# A nanobody against a bacterial NTF2 fold protein

The binder covers a patch of helix and loop on a bacterial NTF2 fold domain-containing protein, where arginines lie among prolines, serines and a tryptophan. All structures and binding effects here are computed, and only experiments could confirm them.

Target: MNLSHREPSLFSKTAWAVVFALLFSSVAIAEHSYTPPQGFVPDERTAISVAEAILTPIYGSNKIRSERPFKAMLKGDVWVVSGSLPRGWGGGVAVIELRKDDGRVLRVSHGK

Starting nanobody: EVQLVESGGGLVQAGGSLRLSCVASGIISSLTTAAWYRQPPGNERDWVATIYDDDTYYADSVKGRFTVSRDNAKNTLYLQMNSLEPEDTATYYCWDKDADIWGQGTLVTVSS

The predicted pose of the binder on its target:
């Protein structure tokens, strides 16, 4: 009866090296990101600039320029940004909702 | 109460110039955010130009030919119109954003 055949050490070293490499790679990816303390859309001025940059290719520069000045209102963690139009002159304004923390577009509409 | 009165319209040859005025009465600091619109015969009222603090914005159709400006001492908004084309024929209106009011309009006719 021969029981002396064993090969345990190579699997142990290789398994640990792979796990360590995968964990190290994940940490390296995270080190290349930045999250600002006030979010990526920290204030009204930034919210308006981002809003116009997104809305312009959707509705056209002439249309979006005609709805200036835009205003932003913070509702919870969401910027609601809307254009200006004369009251009583029919048609709606562009509206965009942006998450303050990451700038994610949650909604875009243009009433009318 | 604020009233807006446009003037300076008339008949002009193509390639000519006109200066429109919009005088605000009743409130001295009106016209901080104000705009010119025009309504061609048989058409809807279209945006022409906006002044917002020191910034000016123009419709593509008038950019480079029209200039909006404001004289705070006279509570007056101006529209300088150069290189006029027959397609510029319209009734021109001023609008004040803060009061959300219109003037009565002034007719501009550009002949060939």
């Amino acid at each position: 009866m021969n029981l002396s055949h064993r090969e345990p050490s190579l699997f142990s070293k290789t398994a640990w090296a792979v796990v360590f490499a995968l964990l190290f790679s994940s940490v390296a990816i995270a080190e290349h990101s930045y999250t600002p303390p006030q979010g990526f859309v920290p204030d009204e001025r930034t919210a308006i600039s981002v809003a116009e940059a997104i809305l312009t290719p959707i509705y056209g520069s002439n249309k979006i320029r005609s709805e200036r000045p835009f205003k932003a209102m913070l509702k919870g963690d969401v910027w609601v940004v809307s254009g200006s139009l004369p009251r009583g002159w029919g048609g709606g304004v562009a509206v965009i909702e942006l998450r303050k923390d990451d700038g994610r577009v949650l909604r875009v509409s243009h009433g009318k | 109460e604020v009233q807006l009165v446009e003037s300076g319209g008339g008949l002009v040859q193509a390639g000519g110039s006109l200066r429109l005025s919009c005088v605000a009465s009743g409130i001295i600091s009106s016209l901080t955010t104000a705009a010119w619109y025009r309504q061609p015969p048989g058409n809807e009222r279209d945006w022409v130009a906006t002044i917002y603090d020191d910034d000016t914005y123009y419709a593509d159709s008038v950019k480079g030919r029209f200039t909006v400006s404001r004289d705070n001492a006279k509570n007056t908004l101006y529209l300088q119109m150069n290189s006029l084309e027959p397609e510029d024929t319209a009734t021109y209106y001023c609008w004040d954003k803060d009061a959300d009011i219109w003037g009565q309009g002034t007719l501009v006719t550009v002949s060939s």

Residues are numbered sequentially along each chain, without an antibody numbering scheme. Each candidate changes the binder and is compared with the working design, the best so far.

## The CDR2 and CDR3 loops

Problem: Is the Y52I+Y58W variant predicted to out-bind the starting design?

Solution: No, it roughly ties, so the start remains the working design. In CDR2, Y52 rests against the target's P69, and isoleucine keeps that contact while also reaching R68. Position 58 hydrogen-bonds to the target's R65 through its backbone, which tryptophan can do as well as tyrosine.

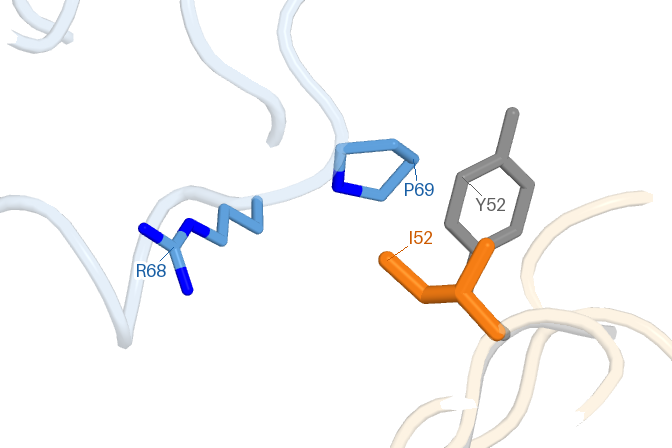
Y52I beside the target's R68 and P69, with the old side chain gray, the new one orange and target residues blue. Only one of the repeated predictions is pictured each time, with dashes for its possible hydrogen bonds; only those that persist from model to model count as bonds in the text.

Problem: If you tried D100R, what would you expect the model to say about binding?

Solution: A steep decline. D100, in CDR3, lies against the target's R87, forming a salt bridge with it and a hydrogen bond to its backbone. With arginine here, the binder has no reliable placement. Swapping attraction for repulsion is the likely cause.

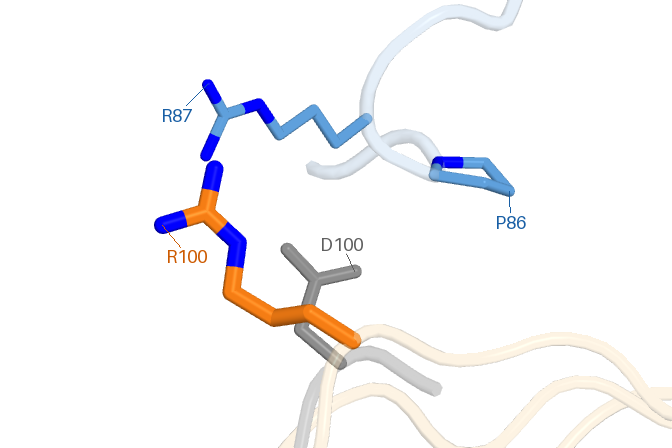
D100R with the target's P86 and R87.

Problem: Say we engineer K97Q into the binder. Is the prediction a gain, a loss or no real change?

Solution: A loss. K97, in CDR3, leans on the target's P69 and S84, whereas glutamine only grazes P69, K71 and S84. The shorter, neutral side chain seems to fill this space less well.

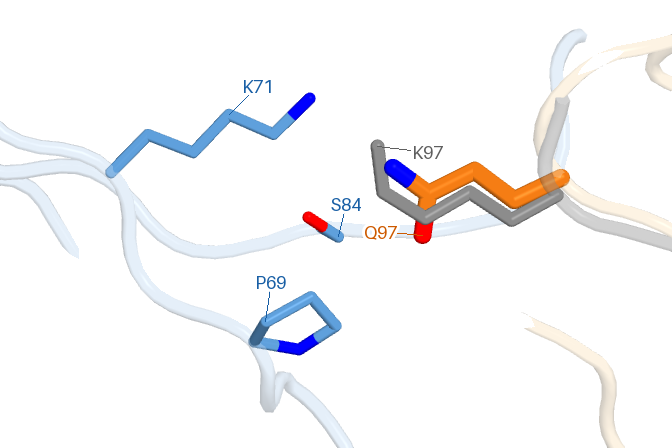
K97Q with the target's P69, K71 and S84.

## Around the target's arginines

Problem: Does Y57W+D100E leave the target more firmly bound in the model?

Solution: Yes, more firmly, and this becomes the working design. In CDR2, tryptophan lies against the target's R65 and R68 as tyrosine did, and its broader ring may suit their flat, charged ends better. E100 stays negative but only brushes the target's R87, without aspartate's salt bridge or hydrogen bond. This candidate cannot show which change brings the gain.

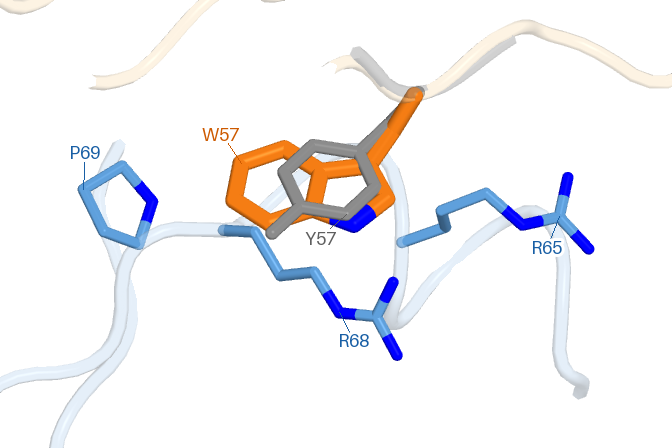
Y57W with the target's R65, R68 and P69.

Problem: What consequence does T50I have for predicted binding?

Solution: Binding weakens. T50, in CDR2, hardly meets the target's R68. Isoleucine presses against the target's S66, and the binder's W47 gains contact with the target's N62. These added contacts do not explain the decline, though a larger nonpolar group may sit poorly beside a serine.

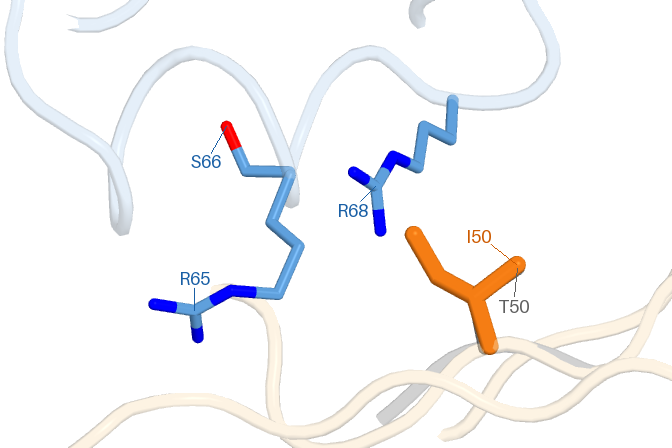
T50I with the target's R65, S66 and R68.

Problem: Does A59H+E100F make the modelled binder less effective?

Solution: Yes, less effective. A59, in CDR2, skims the target's N62 and R65, while histidine settles against N62. Phenylalanine at 100 makes fuller contact with the target's R87 than glutamate does. Losing the negative charge could outweigh that closer fit, but either change may be responsible.

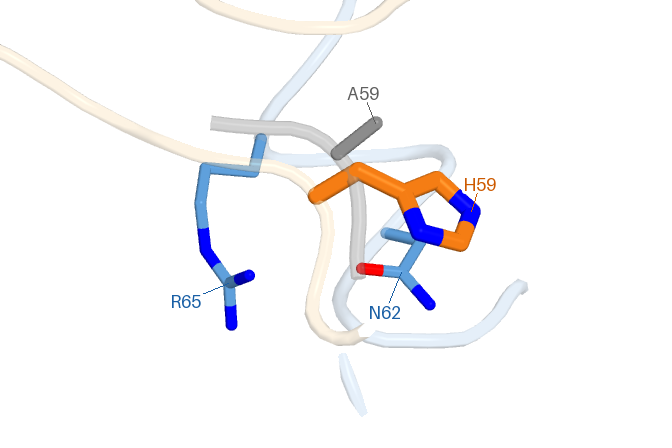
A59H with the target's N62 and R65.

## The target's P86 loop and the neighboring helix

Problem: Can the W95Y variant out-bind the working design in the prediction?

Solution: Yes, it can, and it is carried forward alongside W57 and E100. W95, in CDR3, covers the target's L85 and P86. Tyrosine gives up L85 but keeps P86 and adds a hydrogen bond to the backbone of R87. The binder's K97 also adjusts, now hydrogen-bonding to the target's S84 and the backbone of R68. A smaller ring with a polar tip appears to suit this loop.

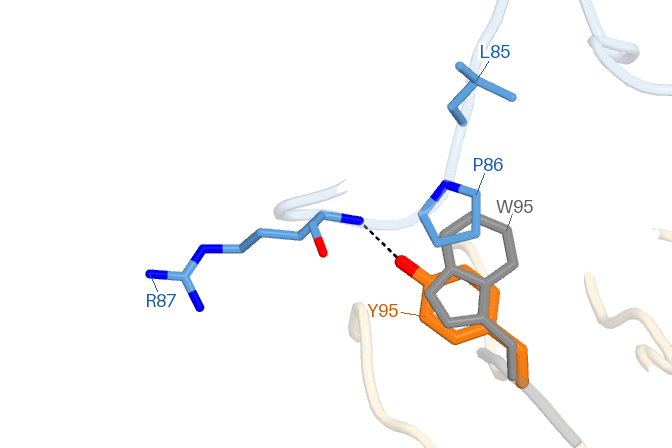
W95Y with the target's L85, P86 and R87.

Problem: If you tried Y58D, what computed outcome would you anticipate?

Solution: Essentially no change, so Y58 stays. The backbone hydrogen bond to the target's R65 survives, suggesting that the side chain matters little. The binder's K97 loses its bond to the target's S84 without evident cost.

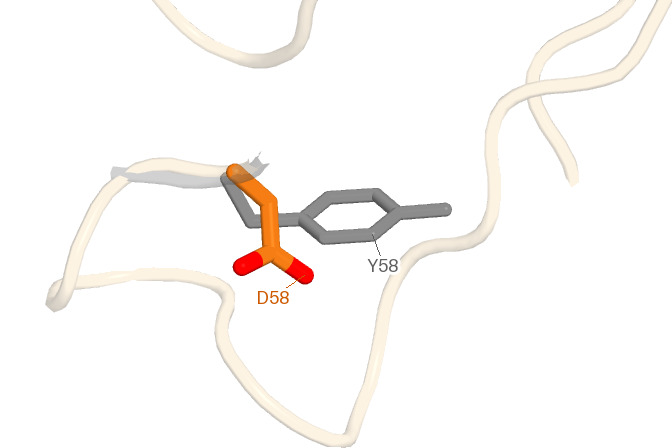
Y58D, with no target residue close enough to be drawn.

Problem: Say we introduce Y52K+K97D. Should we expect a gain, a loss or no real change in binding?

Solution: A large predicted loss. Y52's contact with the target's P69 disappears, as do K97's hydrogen bonds to the target's R68 backbone and S84. Neither replacement finds a stable partner, and the binder shifts. Aspartate cannot donate hydrogen bonds as lysine does, and lysine is a poor substitute for a ring against proline, so both changes may contribute.

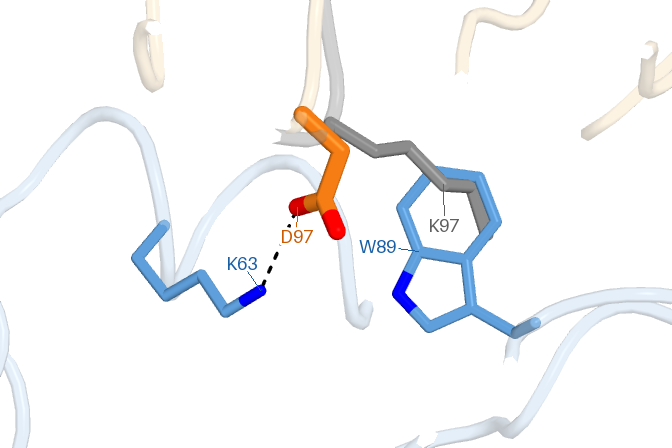
K97D in an overlay of the old and new models, with the target's K63 and W89.

## The surface from R65 to R87

Problem: Would W57F+E100R be expected to hold the target more firmly than the working design does?

Solution: No, less firmly. Phenylalanine still meets the target's R65 and R68, though with a smaller ring. E100 lies against the target's R87 in the working design, and arginine keeps that contact while bringing like charges together. The binder's K97 also loses its bond to the target's S84. Repulsion would fit the D100R result, but the smaller ring may share the blame.

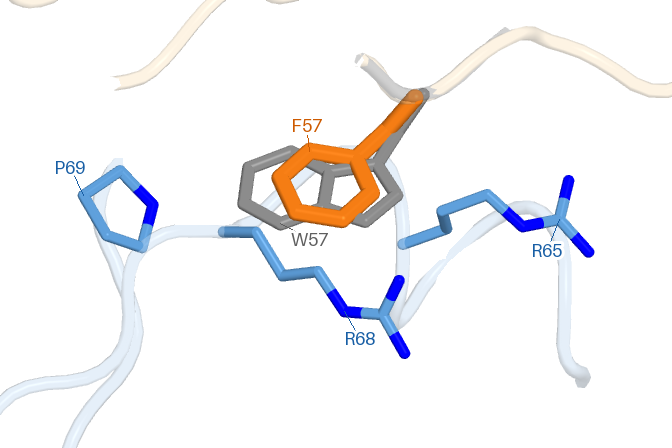
W57F with the target's R65, R68 and P69.

Problem: What does A59M+K97W do to computed binding?

Solution: It weakens it. Methionine, like alanine, only skims the target's N62 and R65. Tryptophan spreads over the target's P69, S84, L85 and P86 but lacks K97's hydrogen bonds. Elsewhere in the binder, W102 gains a hydrogen bond to the target's R87 backbone, Y52 leaves P69, and K63 approaches the like-charged R65. The bulky ring may disturb its neighbors, although its effect is not isolated.

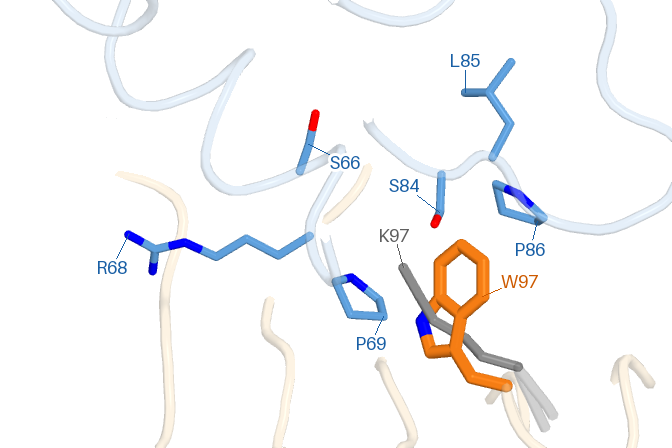
K97W with target residues including P69, S84, L85 and P86.

Problem: Is W57Y predicted to render the binder less effective?

Solution: Yes, far less effective. Tyrosine keeps contact with the target's R68 but loses R65, the binder shifts, and its K97 no longer bonds to the target's S84. This single change shows that the working design depends on W57. Tyrosine reaches both arginines in the starting design, so its shortfall here probably reflects the altered positions 95 and 100 as well as ring size.

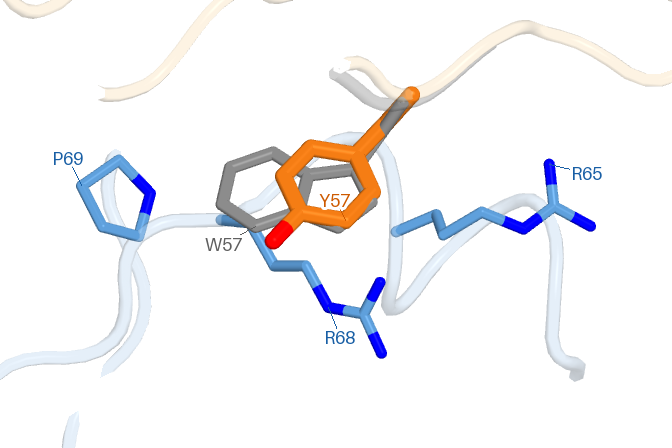
W57Y with the target's R65, R68 and P69.

Problem: Can W57R+Y58G beat the working design on predicted binding?

Solution: No, it falls far short. The model finds no dependable binding position, so neither W57's contacts nor the backbone bond from position 58 can be followed. Arginine would put positive charge beside the target's R65 and R68, and glycine may loosen the binder's backbone. Either could do harm.

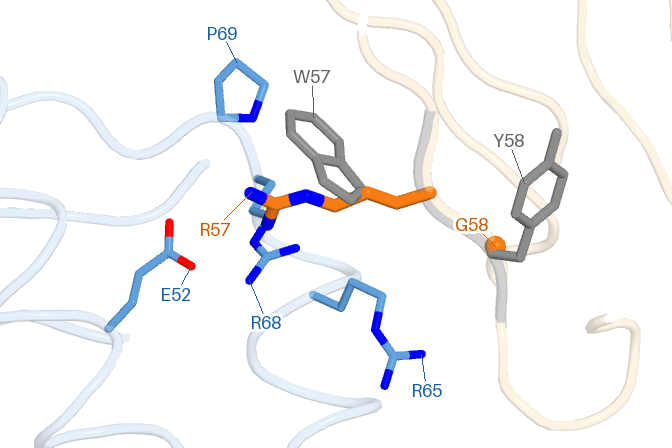
W57R+Y58G in an overlay of the old and new models, with the target's E52, R65, R68 and P69.

## The CDR2 and CDR3 side chains in context

Problem: If you tried Y52I alone, what would you expect of modelled binding?

Solution: A sharp decline. Where tyrosine rests on the target's P69, isoleucine makes no lasting contact. The binder shifts, its D60 no longer nestles against the target's N62, and its K97 loses the bond to S84. The same change is tolerated alongside Y58W in the starting design, so the need for tyrosine seems to depend on the surrounding residues.

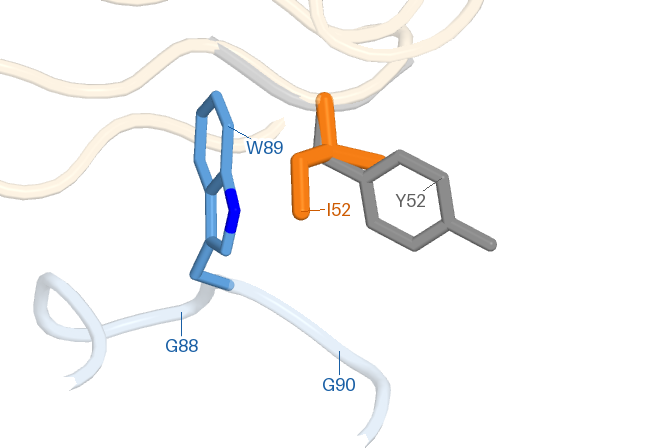
Y52I in an overlay of the old and new models, with the target's G88, W89 and G90.

Problem: Say we build in Y58E. Does the model give a gain, a loss or no real change?

Solution: No real change, and the working design stands. Glutamate preserves the backbone hydrogen bond to the target's R65, as aspartate and tryptophan do. Its charge brings no apparent benefit, probably because the side chain is too far from the target.

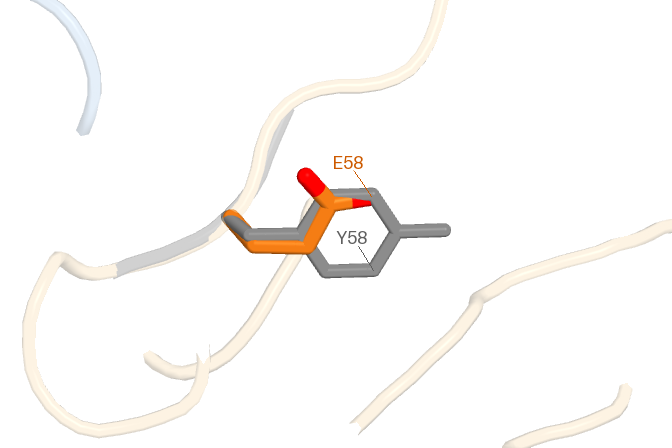
Y58E, with no target residue near enough to be shown.

Problem: Does W57K+E100S give a firmer predicted hold on the target?

Solution: No, a much weaker one, with no trustworthy placement of the binder. Lysine replaces the ring against the target's R65 and R68 with a like charge, while serine removes the negative charge beside R87. Both are plausible causes, and this candidate cannot separate them.

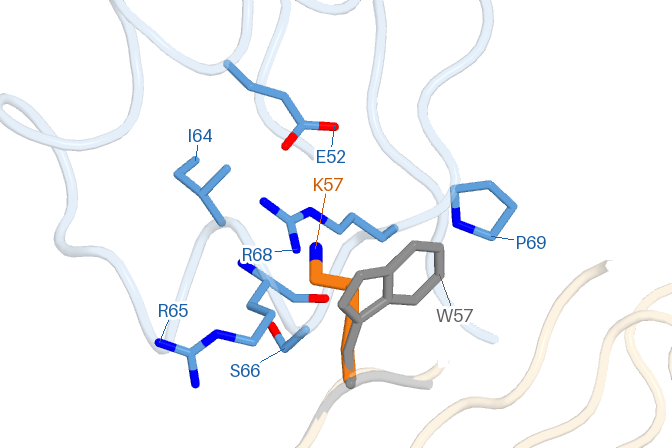
W57K in an overlay of the old and new models, with target residues including R65, S66, R68 and P69.

Problem: What consequence does Y95I have for binding in the model?

Solution: Binding becomes weaker. Isoleucine touches the target's P86 and W89 but cannot make tyrosine's hydrogen bond to the R87 backbone. The binder's W102 loses contact with P86, and its K97 trades the bond to the target's S84 for one to the S66 backbone. Nonpolar contact alone seems insufficient here.

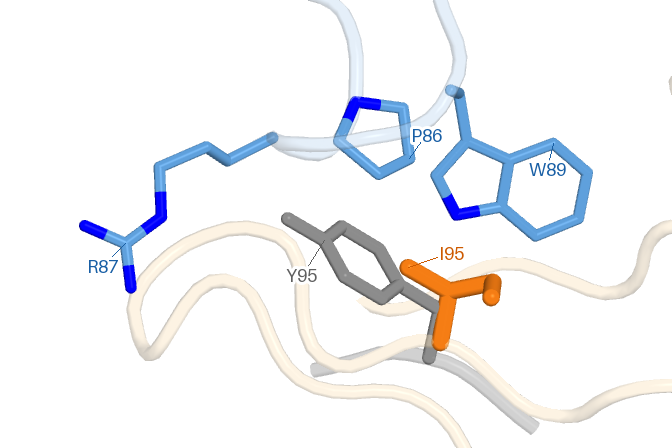
Y95I with the target's P86, R87 and W89.

## The whole interface

The best design carries Y57W+W95Y+D100E. It is predicted to bind far better than the start, with a confidently modelled interface.

Final nanobody: EVQLVESGGGLVQAGGSLRLSCVASGIISSLTTAAWYRQPPGNERDWVATIYDDDTWYADSVKGRFTVSRDNAKNTLYLQMNSLEPEDTATYYCYDKDAEIWGQGTLVTVSS

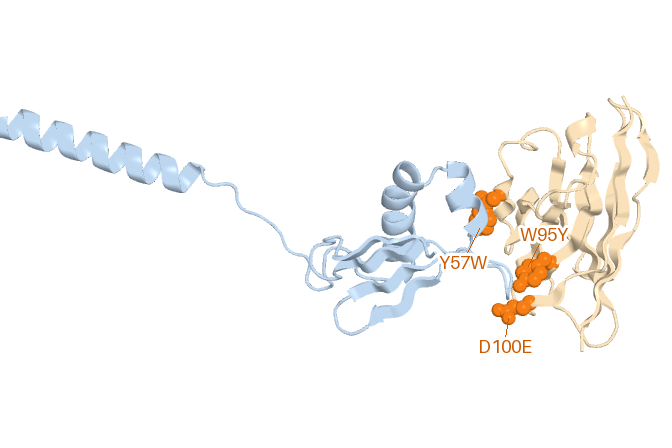
The final complex, with the target pale blue, the binder pale orange and side chains that differ from the start as orange spheres.

The predictions favor aromatic rings against this target's arginines and prolines: tryptophan at binder position 57 against R65 and R68, tyrosine at 52 against P69, and tyrosine at 95 to cover P86 and bond to the R87 backbone. They also favor lysine at 97, a long hydrogen-bond donor reaching S84 and the R68 backbone. An acidic residue appears to suit position 100 beside R87, though glutamate is never compared with aspartate in isolation.

The binder's framework supplies further contacts that no candidate tests directly. Y37, R45 and W102 meet the target's P86 and W89 region, W47 lies against R65 and S66, and D60 engages N62 and forms a salt bridge with R65.

Position 58 works through its backbone and tolerates aromatic or acidic side chains. The predictions discourage positive charge at 57 or 100, a smaller ring at 57 and isoleucine at 50 or 95, and they give no support for enlarging A59. On this surface, extra contact alone does not ensure better predicted binding.